# Reading a minibinder interface on a PqqD family protein, change by change

The target is a PqqD family protein from Hyphomicrobiales, possibly just one domain of it. The site spans a group of strands, their connecting loops and the neighboring helices.

Target sequence: MDAVYRLGDEVSFEPVGEGAVILLLGSGQLYTCNESSLCFLRNLDGVRNVEDVAQRMAAEFEVEPATLAEDLPELIAELISEGIIVHAA

Starting binder, 88 residues: NNKKKRYRFFIGKQRGDEEFLFFKSDDPEIKEEIRKINELAKEFQKKTKKSKSKEERQELFEEFVEEAQKLYEVIEEIRRRREQEQQQ

Predicted complex (target, then binder):
């Protein structure tokens, strides 16, 4: 929860409906994500750690931080494996 | 946002000729709009595969997003109409 992430250097994403579409400019690979995933991605600024991002999400969504702590590791692992986010610190 | 509703994380990867996994519906009118979005995504991927620059891919992406956003607005209008019909 104290790791810091940011969007990869060659990632574009734009809101569509309640979620977003994501493009990796290097490969041309396209993804979609839902509102919860969009909220997570929007809060990544290369300075906030995962705990800070989770607290901001809990303020926007009525969800317990413990629930976010259970769910975020899997999301982060997937985003890392696809190259959508990277470690920043 | 009404946080009483269940949340969950979702990421869907678009792969070749597979349908764009944005969302699904049993509503025939919404299914037609989803089909249009899937066709936009397929055309975008074809053009992106032929592209030689990140700048061209970014431009193609912006065009795709603009059109997808328009179709999503149609879907939202259909959803609002369905909700009103269910309350009658």

The binder lays its first strand along target residues T32 to N34, with the preceding loop against the target's helices. Its own two helices sit by the target's strands and loops.

All structures and effects on binding here are predictions, and none has been measured. Each step makes one change to the best design so far, called the reference.

## 1. I11V

I11V, in the binder's first strand, leaves the modelled interaction about as strong as before. Isoleucine packs on target C33, S37 and L79, while valine keeps L79 and touches Y31 instead of the other two. Both are hydrophobic, beta-branched residues suited to a strand, which probably makes them interchangeable here. The reference keeps I11.

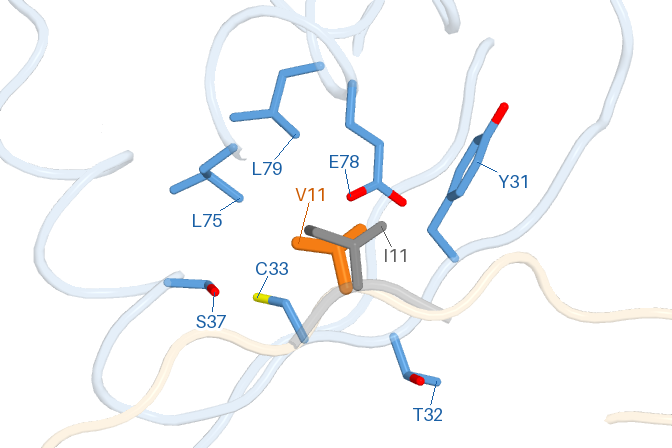
I11V beside target Y31, C33, S37 and L79, with the old side chain gray, the new one orange and target residues blue. Only one of the repeated predictions is pictured each time, with dashes for its possible hydrogen bonds; the text counts only contacts that most of the models share.

## 2. F9L

F9L, in the loop leading into that strand, is expected to enhance affinity. Phenylalanine reaches target S36, S37, M57, L68, D71, L72 and L75, whereas leucine retains only S36, D71 and L75. Binder I11, F22 and F61 lose some packing too.

The contacts alone don't explain the gain. Possibly the smaller, more flexible side chain settles more easily against the target's helices. The L9 design becomes the reference.

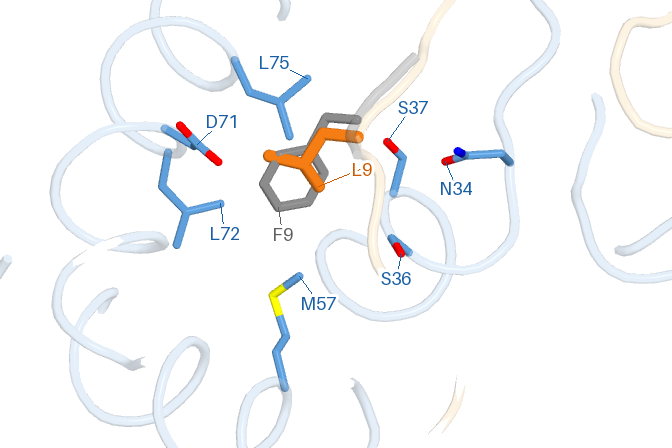
F9L with target S36, S37, M57, D71, L72 and L75.

## 3. R8D

Reversing a charge in the same loop with R8D is computed to be neutral. Either residue hydrogen bonds to target N34 and S36 through its backbone, which likely explains why the side chain's charge matters so little. R8 stays.

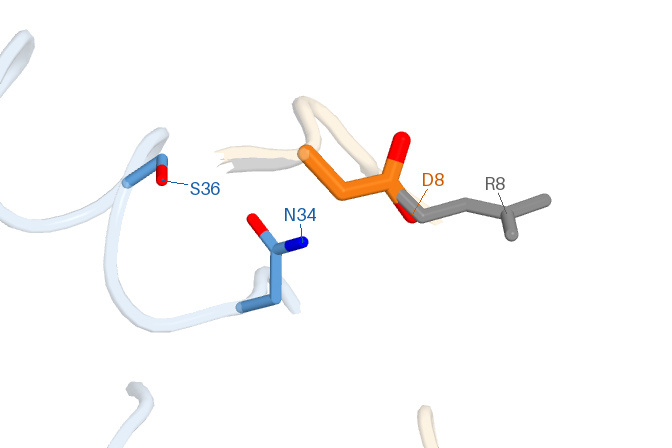
R8D next to target N34 and S36.

## 4. V65R

With V65R in the binder's second helix, the design is about as likely to bind, by the model. Arginine keeps valine's packing on target E14 and extends to V16, but forms no salt bridge with the glutamate. Elsewhere, binder Q45 gains hydrogen bonds to target G28 and Q29, while binder Q69 loses its bond to target P15. The shifts may cancel, and V65 is retained.

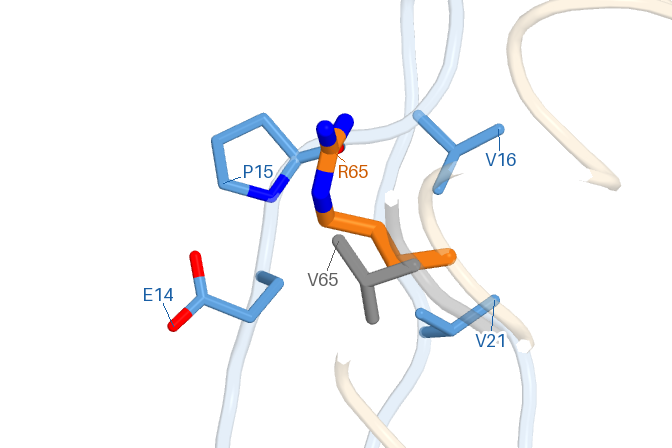
V65R with target E14, P15, V16 and V21.

## 5. R8K

R8K keeps the loop's positive charge and ties with the reference by the score. The backbone bonds to target N34 and S36 persist, as they do with aspartate, again suggesting that this position works through its main chain. The change is not kept.

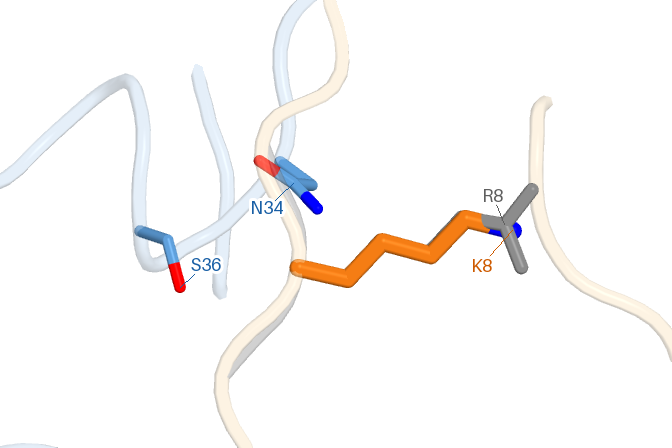
R8K alongside target N34 and S36.

## 6. R6K

No real shift in affinity is expected from R6K, earlier in the same loop. Arginine only grazes target S36 and F61, and lysine adds an equally faint touch on E62. Exchanging similar charges at the fringe probably gives the interface little to respond to. The reference stands.

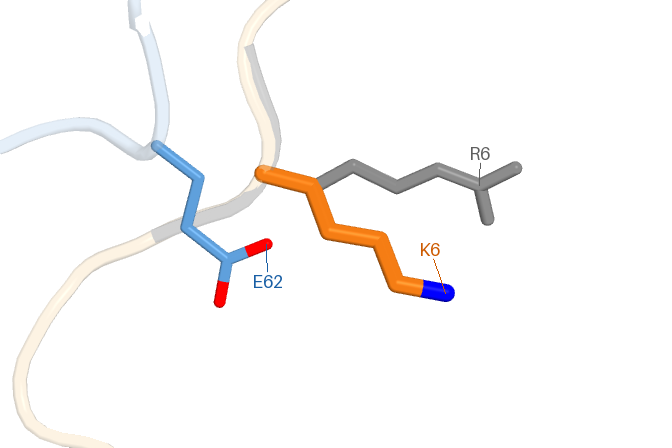
R6K near target E62.

## 7. F64W

F64W, in the binder's second helix, is computed to be unfavorable. Phenylalanine rests on target V21, and tryptophan touches both V21 and L30. Extra hydrophobic contact would normally seem useful, so the contacts offer no clear explanation. The larger indole may fit awkwardly in this part of the interface. F64 remains.

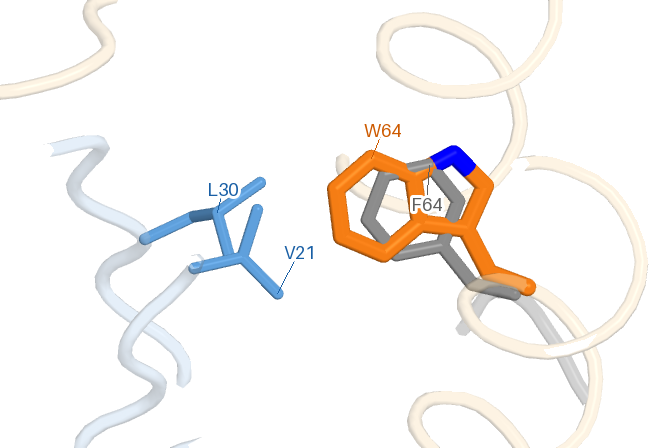
F64W against target V21 and L30.

## 8. Q58E

The modelled interaction holds steady with Q58E, also in the second helix. Glutamine hydrogen bonds to target S12 and packs on L25, while glutamate keeps only the packing. That bond appears dispensable, perhaps because water can satisfy the same polar groups. Q58 stays in the reference.

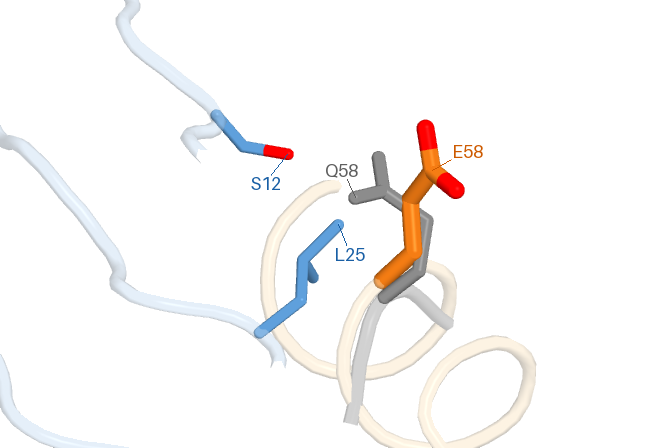
Q58E with target S12 and L25.

## 9. F61W

F61W enlarges another aromatic in the binder's second helix and is neither superior nor inferior by the score. Phenylalanine covers target S12, E14, V21, I22, L23 and L30. Tryptophan covers nearly the same patch, trading L30 for F13, and binder Q45 picks up bonds to target G28 and Q29. This broad strand surface seems to accommodate either ring. The change is not adopted.

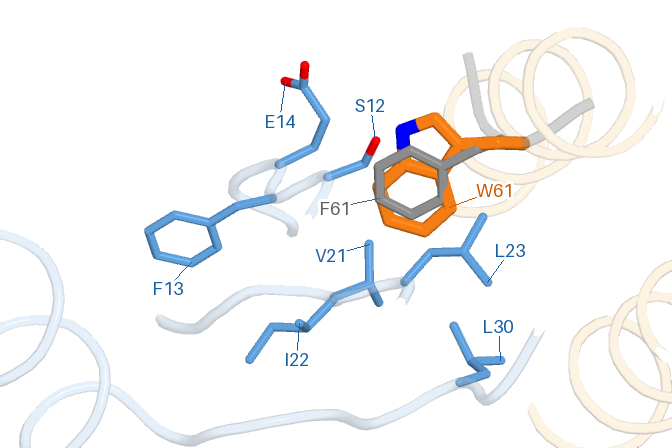
F61W over target S12, F13, E14, V21, I22, L23 and L30.

## 10. Q69W

Farther along that helix, Q69W leaves expected affinity essentially unchanged. Tryptophan preserves glutamine's hydrogen bond to the backbone of target P15 and adds packing on P15, V16 and G17. Binder Q45 and T48 also gain bonds to the target's backbone. There is evidently room for a big ring, but the added contacts bring no clear benefit. Q69 is kept.

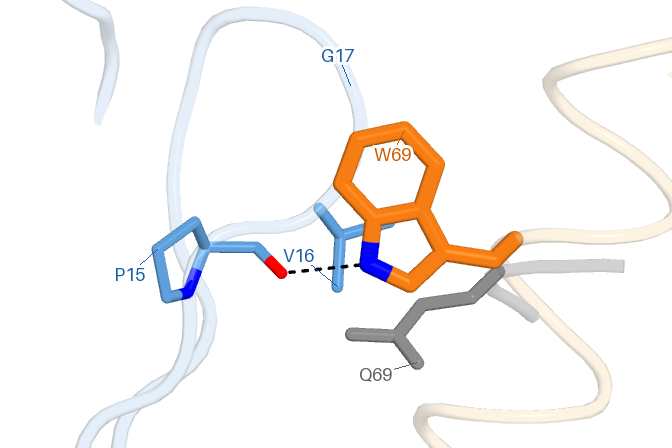
Q69W beside target P15, V16 and G17.

## 11. K13R

K13R, in the binder's first strand, is computed to make no appreciable difference. Both side chains lie along target Q29 and Y31 and form a salt bridge with E82, and arginine adds a hydrogen bond to Q29. A long, positively charged residue seems to do the job in either form. The reference retains K13.

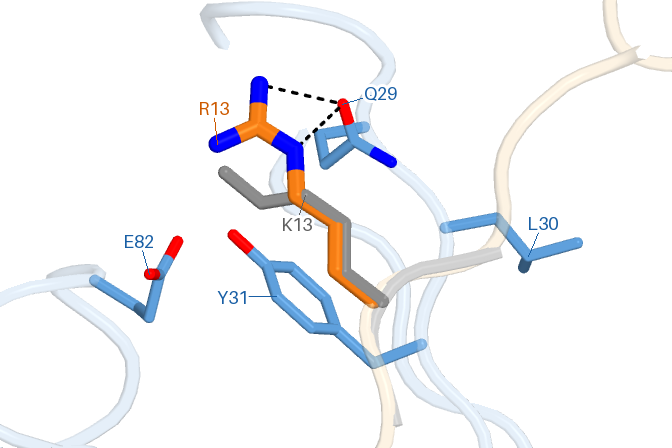
K13R with target Q29, L30, Y31 and E82.

## 12. F20L

By the model, F20L in the loop after that strand makes binding neither more nor less likely. Phenylalanine contacts target V21 and T32, and leucine reaches only T32. The ring's extra reach apparently contributes little in this design. F20 stays.

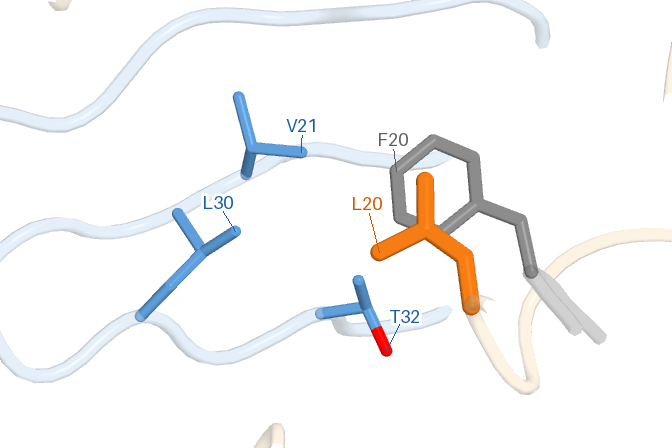
F20L near target V21, L30 and T32.

## 13. I11D

The modelled interaction gets weaker with I11D in the first strand. Isoleucine packs on target Y31 and C33 in the current reference, while aspartate merely brushes N34. Next door, binder F10 loses its backbone bonds to target N34, though it gains packing on L75, and binder L9 loses target S36.

Since valine is tolerated, the likely problem is putting a charged residue with poor strand propensity against a hydrophobic surface, which loosens the strand pairing. I11 is retained.

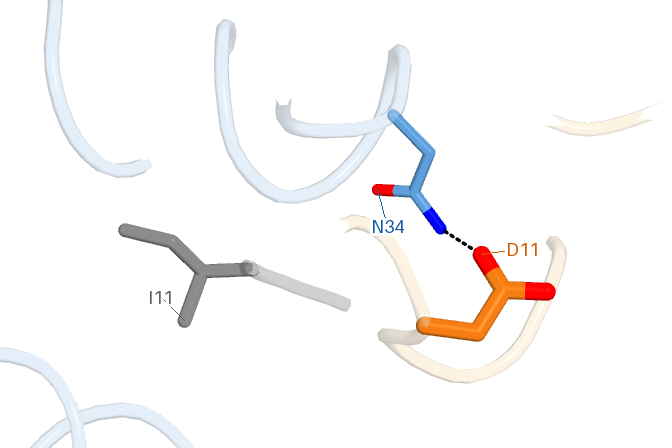
I11D near target N34, with the old binder laid onto the new pose.

## 14. Q45W

Q45W, in the binder's first helix, is inferior by the score. Glutamine makes only a glancing contact with target L30, and tryptophan finds no stable contact at all. So little is lost directly that the cause is uncertain. A bulky ring may be poorly suited to a spot where glutamine, in some earlier steps, reaches the target's polar groups. The change is dropped.

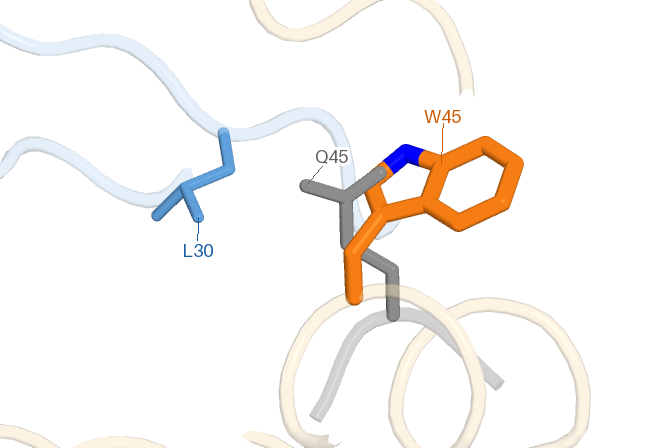
Q45W near target L30.

## 15. F22Y

Adding a hydroxyl with F22Y, in a binder loop, is computed to be favorable. Phenylalanine packs on target T32. Tyrosine instead hydrogen bonds to the backbone of target V16 and G19 and packs on G19, C33 and N34. Binder I11, K13 and F20 gain packing on target L79, E82 and Y31 respectively, while binder F61 loses target L30.

The hydroxyl plausibly anchors the ring to the target's loop and helps seat the surrounding residues. This design, carrying both L9 and Y22, becomes the reference.

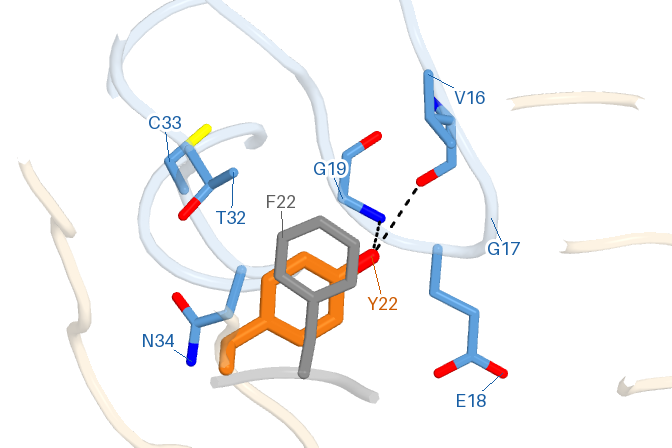
F22Y with target V16, G19, T32, C33 and N34, the old binder laid onto the new pose.

## 16. Q45H

Q45H, back in the first helix, is expected to reduce affinity. In the new reference, glutamine hydrogen bonds to target Q29 and to the backbone of G28 and L30. Histidine loses these bonds and simply packs on L30, and other binder contacts reshuffle. Together with Q45W, this suggests that a flexible amide fits here better than a rigid ring. Q45 stays.

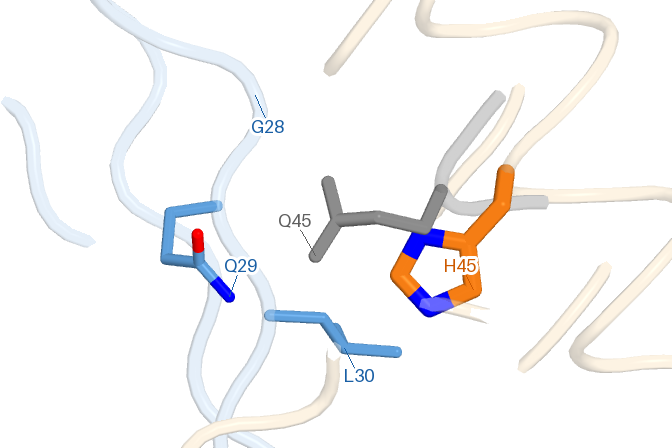
Q45H beside target G28, Q29 and L30.

## 17. R6K

R6K, now made with Y22 present, again comes out level by the score. Both residues skim target S36 and F61, with lysine also brushing E62. Binder I11 shifts from target C33 and L79 toward Y31 and E78, without evident consequence. The reference keeps R6.

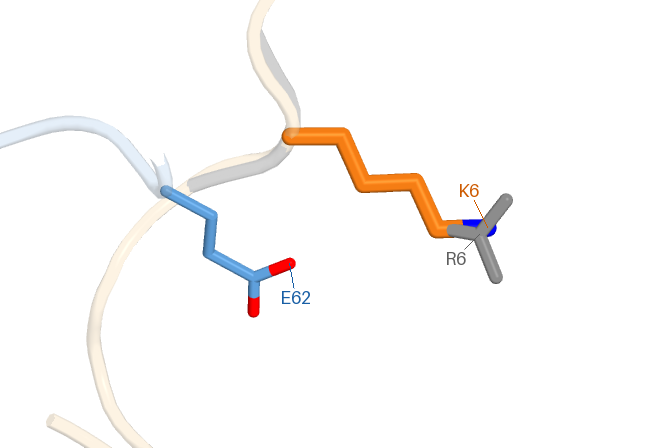
R6K with target E62.

## 18. F61K

With F61K in the binder's second helix, the design is far less likely to bind, by the model. Phenylalanine spreads across target S12, F13, E14, V21, I22 and L23. Lysine gives up that packing for a hydrogen bond to S12 and a salt bridge with E14.

Those polar contacts apparently cannot pay for uncovering the hydrophobic patch. Tryptophan's earlier tie supports the idea that broad aromatic coverage is what counts. The binder keeps F61.

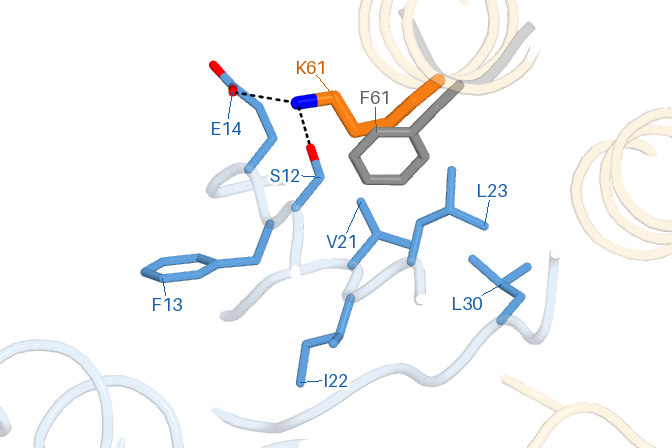
F61K over target S12, F13, E14, V21, I22, L23 and L30.

## 19. K49H

K49H, in the first helix, has no clear effect on the modelled interaction. Lysine hydrogen bonds to target Q29, whereas histidine only hovers near S27, G28 and Q29. Binder I11, R57 and F61 adjust their packing. The lysine's bond seems expendable, and the reference is unchanged.

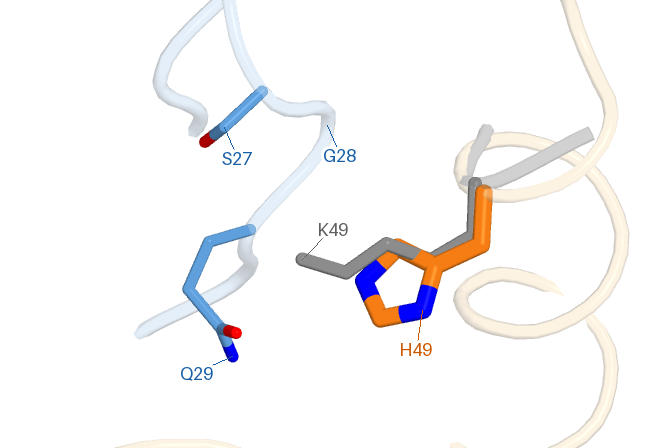
K49H near target S27, G28 and Q29.

## The final design and what the predictions favor

The best design is the one from step 15, carrying F9L and F22Y. It is superior to the start by the score, and its interface is predicted with confidence.

Final sequence: NNKKKRYRLFIGKQRGDEEFLYFKSDDPEIKEEIRKINELAKEFQKKTKKSKSKEERQELFEEFVEEAQKLYEVIEEIRRRREQEQQQ

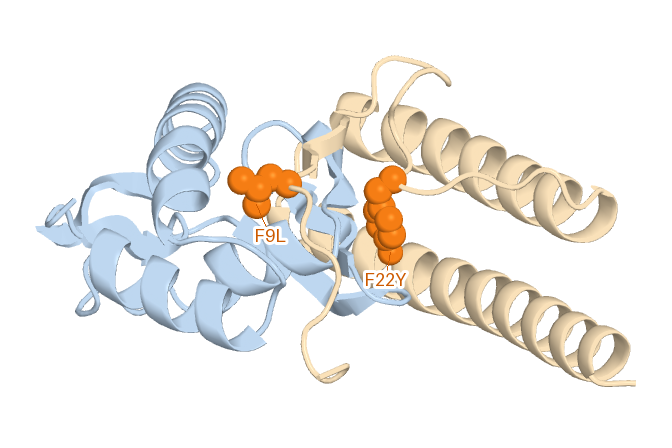
The whole final complex, with the target pale blue, the binder pale orange and the side chains that differ from the start as orange spheres.

The predictions favor a binder strand paired with the target's, with binder F10, G12 and Q14 bonding backbone to backbone with target N34, T32 and L30. Within that strand, position 11 needs a hydrophobic residue such as isoleucine or valine, and position 13 accepts lysine or arginine opposite target E82. Just before it, leucine is preferred to phenylalanine at position 9, against target S36, D71 and L75.

On the target's strand face, the predictions call for an aromatic at binder position 61, phenylalanine or tryptophan, to cover target V21, I22 and L23. Nearby position 64 does better with phenylalanine than tryptophan. The favored polar contacts reach the target's backbone: binder Y22 to target V16 and G19, and binder Q45 to target G28 and L30.

Binder positions 6, 8, 20, 49, 58, 65 and 69 tolerate the changes tried, without a computed gain. The things to avoid are lysine at 61 above all, aspartate at 11, tryptophan or histidine at 45, and extra bulk at 64. On this target, the predictions favor a well-fitting side chain over one that simply touches more.